# FliG C-terminal domain: substitutions in a nanobody and their predicted effect on binding

The target is the FliG C-terminal domain-containing protein, from Bacteria.

Target sequence: NTAIQEILKRADKKALTLALKGADDELKEKFFSNMSKRGVEAMKEEMEFMGPVKLKDVEKAQHEIVEIVRELDSE

Starting nanobody, numbered sequentially along the chain: QVQLQESGGGLVQAGGSLRLSCAASGSTSGILDMGWYRQAPGKQRELVAVISSPFILYADSVKGRFTISRDNAKNTVYLQMDSLRPEDTAVYYCNAGEPGDSGPEYWGQGTQVTVSS

Predicted structure:
Amino acid sequence: NTAIQEILKRADKKALTLALKGADDELKEKFFSNMSKRGVEAMKEEMEFMGPVKLKDVEKAQHEIVEIVRELDSE
Amino acid sequence: QVQLQESGGGLVQAGGSLRLSCAASGSTSGILDMGWYRQAPGKQRELVAVISSPFILYADSVKGRFTISRDNAKNTVYLQMDSLRPEDTAVYYCNAGEPGDSGPEYWGQGTQVTVSS
């Protein structure tokens, strides 16, 4: 949970939104439970605004998020 | 405990601008969002803007005129208010929230913004 909160602070908005748009429900819920209700509402608006997305863009965004996780682990 | 201190309110003519600031102090590591509500006389307190990094939400009435930003290093949130109208007259309250809550846990004392026509 602390790691998720750090990802939320460090991640680019578009990258995080793309990564979560392609994530399964279990991973999405882990992020939601580490966010305020107002934050989840804002993120869902961003997801809706994006519309359909390309798989390549989702995969690139997920890789960017994984890199943040690796940085947190090395700290 | 978290303490919030607003500044930057005042009197301004319609069409003018103000910049509000709110500094958080105390045990701030658990704060995930910061934002602004306002309350005009005789009205309910209403959301103006919230920043929950990396996401931002605005009330429809202020979109395009107000901009919220946050300096994480200073634990400070700002509200740039442009194209002010008399109906923006209110006490503006800074607030902050932690994860999983239905609303913000911490509130400032408020700063008066008065927009004269």

Every structure here is modelled, and every binding outcome is judged from how good the modelled interface looks, so nothing below has been measured.

## Ser52 to Gly

This substitution is in the binder's CDR2. In the starting design, Ser52 only grazes the target's Ser36 and Gly39.

It seems that Ser52 to Gly, when placed in the incumbent, is strongly unfavorable to predicted binding. The starting design stays the incumbent. The model no longer settles on a trustworthy placement against the target, so there are no new contacts to compare. Glycine has no side chain and is more flexible than serine, which may leave the loop less well held.

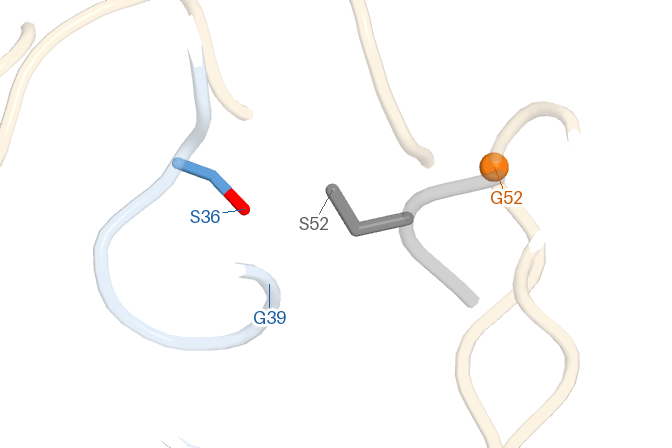
Close-up of the binder's Ser52 to Gly, with the old side chain in gray, the new residue in orange and the target's Ser36 and Gly39 in blue. Each close-up shows one of several predicted models, with close polar atoms joined by dashes; the text goes by what most predictions agree on, which may be fewer bonds.

## Val50 to Leu, Ile56 to Pro, Pro104 to Leu

Val50 and Ile56 are in CDR2, and Pro104 is in CDR3. Val50 and Pro104 both rest against the target's Arg38, while Ile56 makes only slight contact with the target's Ala42.

This variant's affinity probably sinks far below the incumbent's, and none of its substitutions is kept. No reliable docked arrangement emerges. Proline restricts the backbone, so Ile56 to Pro could disturb CDR2, but the three substitutions came together and the blame can't be assigned.

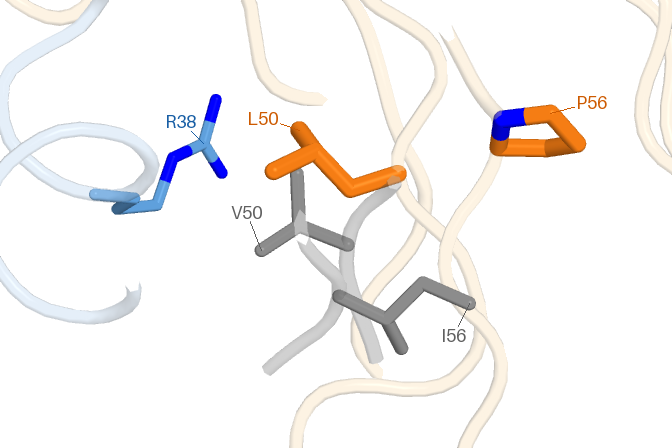
Close-up of the binder's Val50 to Leu and Ile56 to Pro, with the target's Arg38.

## Ser102 to Asp, Pro104 to Glu

Both positions are in CDR3. Ser102 has no lasting contact with the target, and Pro104 lies against the target's Arg38.

Binding call for Ser102 to Asp with Pro104 to Glu: predicted to be greatly weakened relative to the incumbent, which stays as it was. On paper, new acids near an arginine look attractive. Here the model gives no dependable placement, so it can't show whether either acid reaches Arg38, and the contacts don't explain the drop.

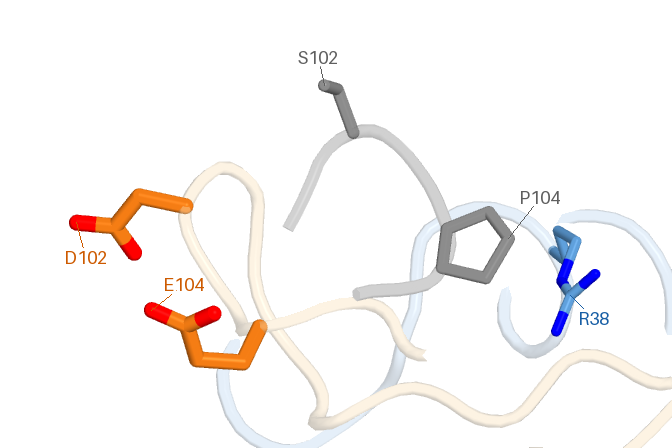
Close-up of the binder's Pro104 to Glu and Ser102 to Asp, laid onto the earlier design's pose, with the target's Arg38.

## Ser29 to Leu, Ile56 to Val, Glu98 to Val

These fall in CDR1, CDR2 and CDR3 respectively. Ser29 has no lasting target contact, Ile56 lightly meets the target's Ala42, and Glu98 lightly meets the target's Ser36.

Together, Ser29 to Leu, Ile56 to Val and Glu98 to Val are predicted to strengthen binding to the target. All three are carried forward in the new incumbent. The contacts hardly change: Leu29 still has none, Val56 brushes the target's Glu45 as well as Ala42, and Val98 stays lightly against Ser36. That is too little to explain the gain, or to say which substitution matters.

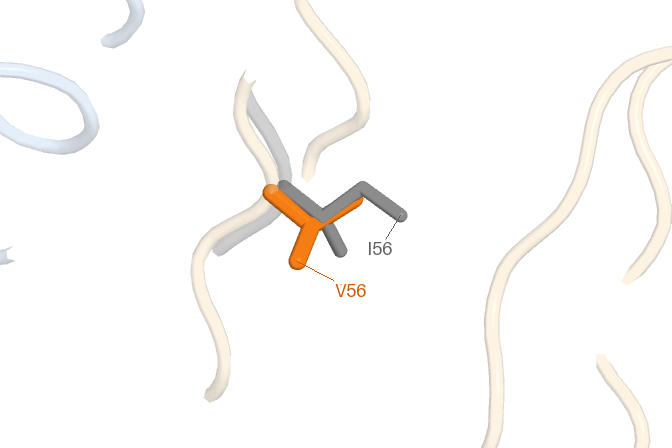
Close-up of the binder's Ile56 to Val, with no target residue close enough to be drawn.

## Phe55 to Gly, Leu57 to Phe, Pro99 to Arg

Phe55, in CDR2, is the busiest of the three, set against the target's Lys13, Leu16, Met35, Ala42, Met43 and Glu46. Leu57, also in CDR2, touches the target's Glu41 and Ala42. Pro99, in CDR3, has no steady contact.

Provided these three substitutions are present, the binder's hold on the target is expected to loosen greatly. The incumbent is unchanged. The predicted complex loses any convincing placement. Glycine can't replace the broad nonpolar surface of Phe55, a plausible cause, though the other two substitutions may contribute.

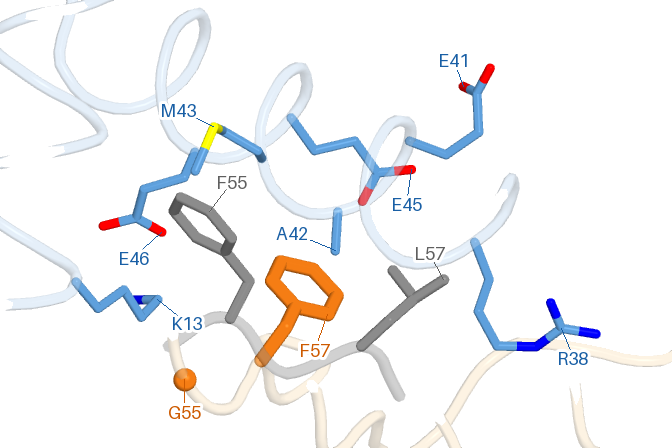
Close-up of the binder's Phe55 to Gly and Leu57 to Phe, with the target's Lys13, Arg38, Glu41, Ala42, Met43, Glu45 and Glu46.

## Leu32 to Ile, Ser52 to Thr, Phe55 to Leu

Leu32, in CDR1, sits against the target's Met35. In CDR2, Ser52 lightly meets the target's Met35 and Gly39, and Phe55 covers the same broad patch as before.

For the binder carrying all three, the predicted association with the target is strongly disfavored relative to the incumbent, which stands. Ile32 reaches Ser36 as well as Met35, and Thr52 hydrogen-bonds to Ser36 and rests on Gly39. Leu55, however, keeps only Lys13 and Ala42, and the binder's Lys63 loses its salt bridge with the target's Glu45. The smaller, non-aromatic side chain at 55 may cover too little, but this combination doesn't isolate it.

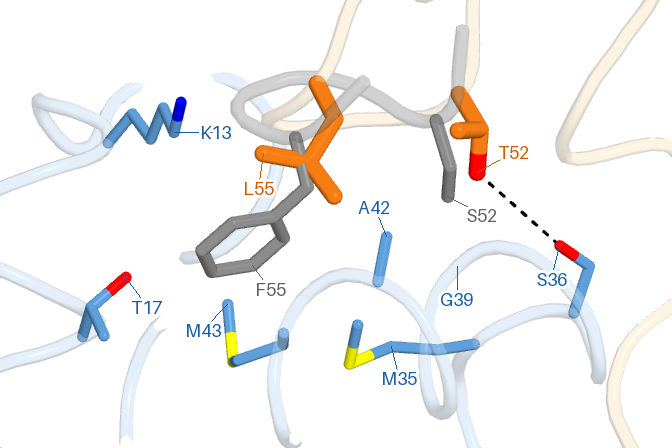
Close-up of the binder's Phe55 to Leu and Ser52 to Thr, with the target's Lys13, Thr17, Met35, Ser36, Gly39, Ala42 and Met43.

## Leu32 to Ile

This takes the CDR1 substitution on its own. In the incumbent, Leu32 is in contact with the target's Met35.

It seems that Leu32 to Ile, when placed in the incumbent, is favorable to predicted binding, so Ile32 is carried forward. Ile32 touches both Met35 and Ser36, and the backbone of the binder's Gly100 gains a hydrogen bond with the backbone of Met35. Isoleucine stays nonpolar while its branched shape may suit this spot better. The previous variant's trouble therefore probably lies with Ser52 to Thr, Phe55 to Leu or the combination.

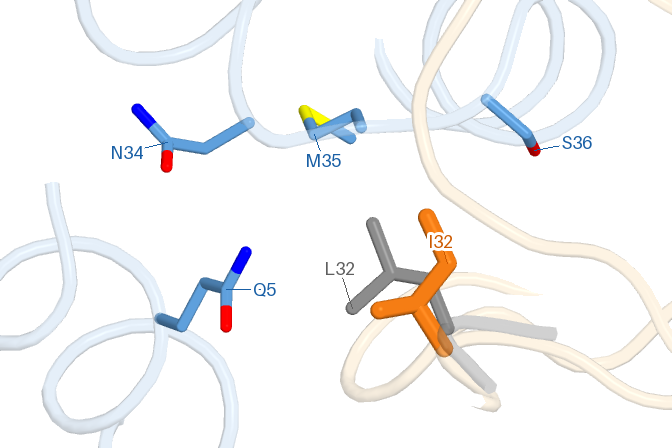
Close-up of the binder's Leu32 to Ile, with the target's Gln5, Asn34, Met35 and Ser36.

## Met34 to Val, Val56 to Trp

Met34, in CDR1, just reaches the target's Arg38. Val56, in CDR2, has light contact with the target's Ala42 and Glu45.

This variant's predicted affinity probably sinks below the incumbent's, and neither substitution is kept. Val34 behaves much like Met34, while Trp56 moves onto Lys13. The binder's Tyr37 gains a hydrogen bond to Arg38 and its Pro99 meets Asn34, but Lys63 loses its salt bridge with Glu45 and Pro104 leaves Arg38. Losing that charge pair may outweigh the new contacts.

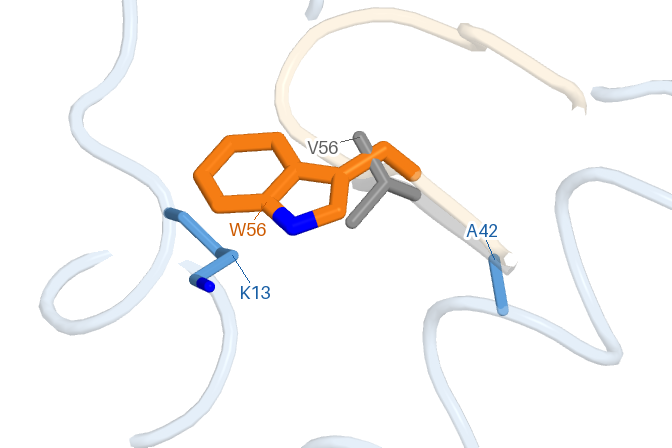
Close-up of the binder's Val56 to Trp, with the target's Lys13 and Ala42.

## Ser53 to Pro, Gly100 to Gln

Ser53, in CDR2, barely reaches the target's Leu8. Gly100, in CDR3, makes backbone-to-backbone hydrogen bonds with the target's Met35 and Lys37.

Binding call for Ser53 to Pro with Gly100 to Gln: predicted to be improved relative to the incumbent. Both are carried forward. Pro53 now lies against Leu8 and Lys9. Gln100 keeps the backbone bond with Met35 and has side-chain contact with Lys37 in place of the second backbone bond. Some neighboring contacts thin out, including Phe55 with Leu16. Proline's nonpolar surface plausibly suits Leu8, though the two substitutions aren't separated.

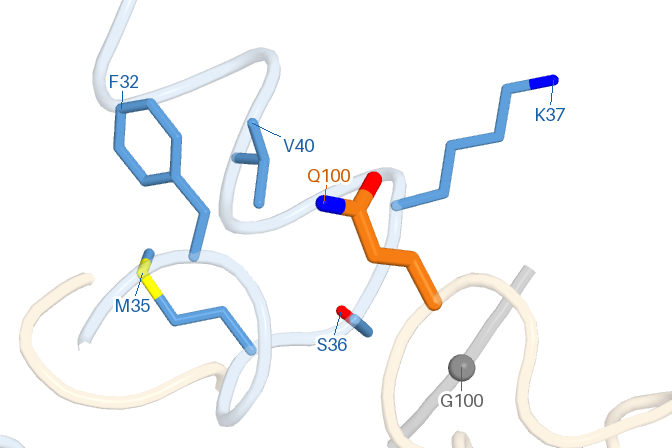
Close-up of the binder's Gly100 to Gln, with the target's Phe32, Met35, Ser36, Lys37 and Val40.

## Ala96 to Glu

Ala96 is in CDR3 and makes only marginal contact with the target's Arg38.

Ala96 to Glu is predicted to weaken binding to the target by a wide margin, so alanine stays. Despite its opposite charge, Glu96 finds no steady contact with Arg38 or any other target residue. The binder's Asp33 does press more closely on Arg38. A larger, charged side chain with no partner is a likely burden here.

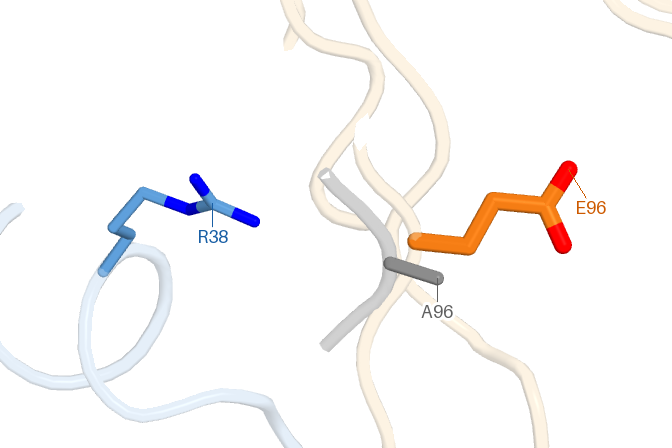
Close-up of the binder's Ala96 to Glu, with the target's Arg38.

## Ser52 to Tyr

Back in CDR2, Ser52 lightly touches the target's Ser36 and Gly39.

Provided Ser52 to Tyr is present, the binder's hold on the target is expected to loosen greatly, and serine is retained. Tyr52 gains contact with Arg38 and Gly39, but its neighbors pay: Asp33 loses its salt bridge with Arg38, Val50 loses Arg38, and Ile32 trades Met35 for Gln5. The binder's Arg70 also ends up near the target's Lys9, a like charge. Tyrosine's bulk probably displaces better contacts.

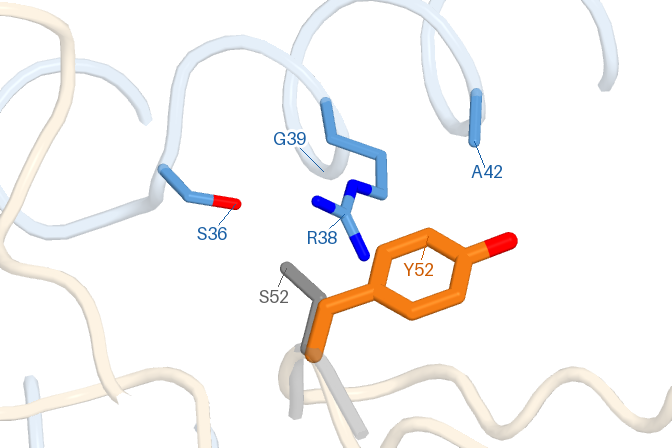
Close-up of the binder's Ser52 to Tyr, with the target's Ser36, Arg38, Gly39 and Ala42.

## Ile32 to Asn

Ile32, in CDR1, is held against the target's Met35 and Ser36.

For the binder carrying Ile32 to Asn, the predicted association with the target is disfavored relative to the incumbent, which keeps isoleucine. Asn32 still touches Met35 and Ser36, and its side chain adds hydrogen bonds to Ser36, including one to the backbone. More hydrogen bonds don't bring a better prediction, perhaps because a polar side chain is a poorer match for Met35.

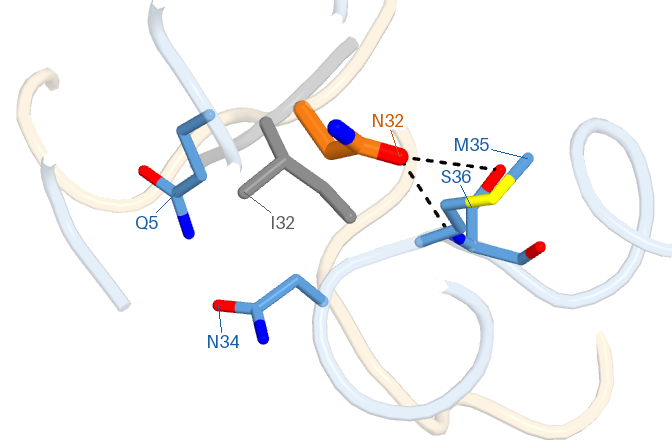
Close-up of the binder's Ile32 to Asn, with the target's Gln5, Asn34, Met35 and Ser36.

## Ser52 to Leu, Pro99 to Ser

Ser52 has its usual light contacts in CDR2. Pro99, in CDR3, now lightly meets the target's Ser33, Met35 and Ser36.

It seems that this pair, when placed in the incumbent, is strongly unfavorable to predicted binding, and neither substitution is kept. Leu52 settles on Arg38, while Ser99 has no steady contact. Asp33 loses its hydrogen bond to Ser36, Asn95 loses its own to Arg38, and Val50 no longer meets Arg38. The larger Leu52 may be crowding these neighbors, but Pro99 to Ser could share the blame.

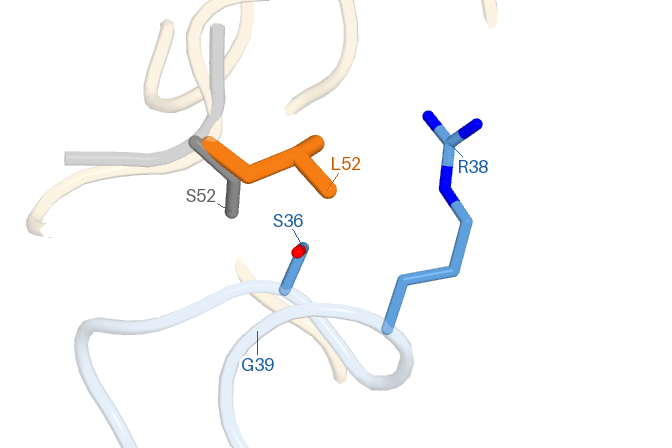
Close-up of the binder's Ser52 to Leu, with the target's Ser36, Arg38 and Gly39.

## Asp33 to Thr, Ser52 to Thr

Asp33, in CDR1, hydrogen-bonds to the target's Ser36 and forms a salt bridge with the target's Arg38. Ser52 only skims Ser36 and Gly39.

This variant's predicted affinity probably sinks far below the incumbent's, so both original residues stay. The model offers no placement worth trusting. Threonine has no charge and can't replace the salt bridge to Arg38, a likely part of the loss, although Ser52 to Thr came with it.

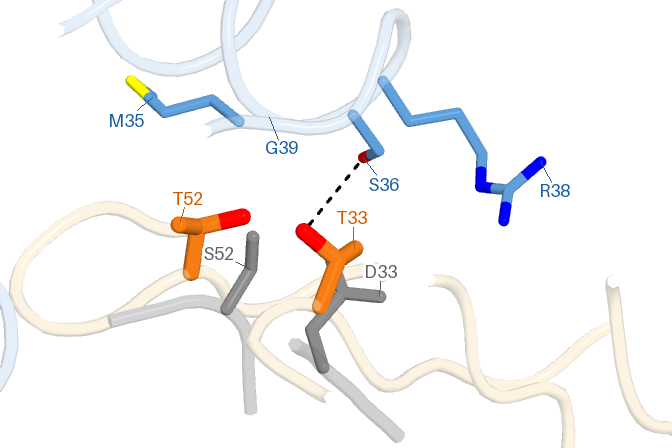
Close-up of the binder's Asp33 to Thr and Ser52 to Thr, with the target's Met35, Ser36, Arg38 and Gly39.

## Val50 to Ser, Ala96 to Gln, Pro99 to Ile

Val50, in CDR2, rests on the target's Arg38. In CDR3, Ala96 barely meets Arg38, and Pro99 lightly touches the target's Ser33, Met35 and Ser36.

Binding call for the three together: predicted to be greatly weakened relative to the incumbent, which is unchanged. Ser50 still contacts Arg38, Gln96 has no steady contact, and Ile99 moves onto Asn34. Ile32 loses both Met35 and Ser36, and Pro53 loses Lys9. Gln96, a larger polar side chain without a partner, is one suspect among three.

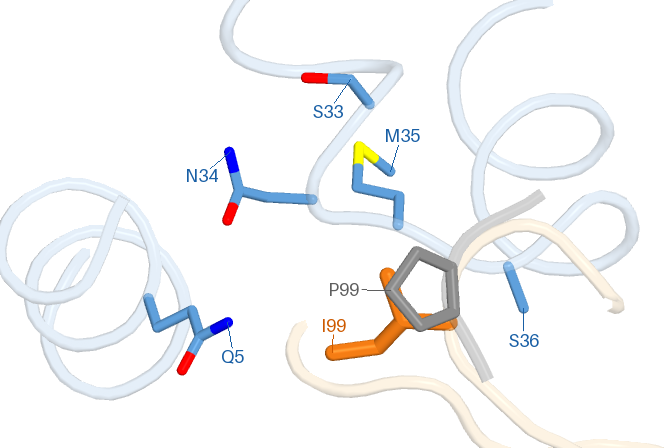
Close-up of the binder's Pro99 to Ile, with the target's Gln5, Ser33, Asn34, Met35 and Ser36.

## Ser52 to Met, Phe55 to Tyr

Both are in CDR2. Ser52 makes faint contact with the target's Ser36 and Gly39, and Phe55 sits against the target's Lys13, Ala42 and Met43.

Together, Ser52 to Met and Phe55 to Tyr are predicted to weaken binding to the target by a wide margin, and neither is kept. Tyr55 holds all three Phe55 contacts and adds hydrogen bonds to Thr17 and Glu46. Met52 leans on Arg38, while Val50 loses that residue and Ile32 swaps Met35 and Ser36 for Gln5. The bulk of Met52 is a plausible cause, but the pair isn't separated.

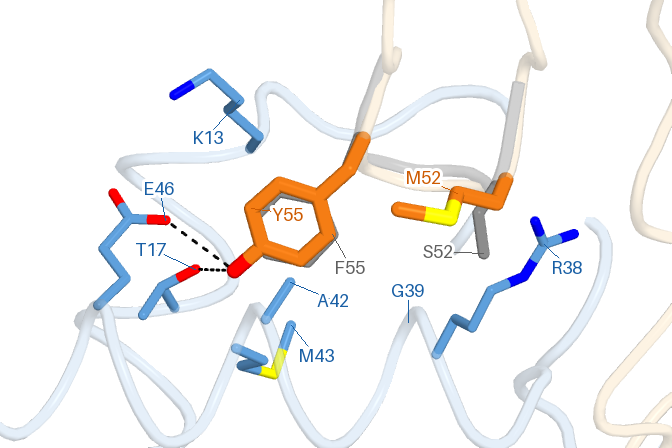
Close-up of the binder's Phe55 to Tyr and Ser52 to Met, with the target's Lys13, Thr17, Arg38, Gly39, Ala42, Met43 and Glu46.

## The best design

The overall best is the incumbent formed with Ser53 to Pro and Gly100 to Gln. It also carries Ser29 to Leu, Leu32 to Ile, Ile56 to Val and Glu98 to Val, and is predicted to bind far better than the starting design.

Final nanobody: QVQLQESGGGLVQAGGSLRLSCAASGSTLGIIDMGWYRQAPGKQRELVAVISPPFVLYADSVKGRFTISRDNAKNTVYLQMDSLRPEDTAVYYCNAGVPQDSGPEYWGQGTQVTVSS

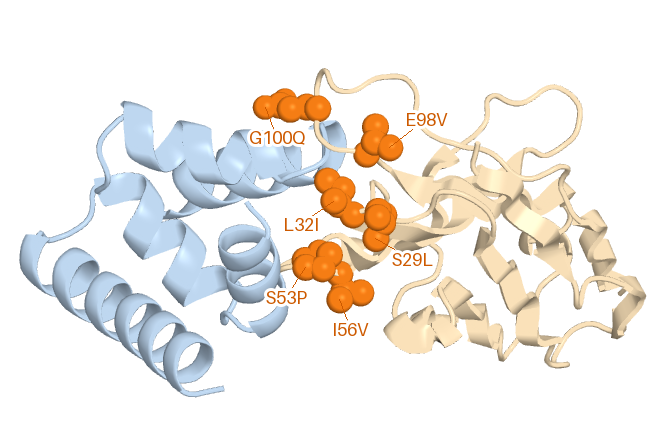
The whole final complex, with the target in pale blue, the binder in pale orange and the side chains that differ from the start as orange spheres.

## What this target wants from a binder

The predictions favor a nonpolar side chain at binder position 32, against the target's Met35 and Ser36. Isoleucine does better than leucine, and asparagine does worse than isoleucine despite its extra hydrogen bonds.

Position 33 favors an acid that can pair with the target's Arg38 and hydrogen-bond to Ser36, although its only replacement came alongside a change at 52. Val50 and Asn95 also meet Arg38. Val50 was replaced only in combinations, and Asn95 never was, so their individual worth is open.

In CDR2, the predictions favor a large aromatic residue at 55, over Lys13, Ala42 and Met43. Glycine, leucine and tyrosine there all came in losing combinations, so phenylalanine is the safe choice rather than a proven need. Proline at 53 adds nonpolar contact with Leu8, and Pro54 beside it covers Lys13 and Leu16. At 100, glutamine keeps the backbone bond to Met35 and touches Lys37, but its gain is shared with Pro53.

The clearest thing to avoid is disturbing Ser52. Glycine and tyrosine each fail alone, and threonine, leucine and methionine fail in company. New contacts made by a bigger residue there don't make up for those lost nearby. Keep position 96 small too: glutamate fails alone, and glutamine fails within a combination. An acid placed near Arg38 isn't enough by itself; the predictions favor one that actually reaches it, as Asp33 does.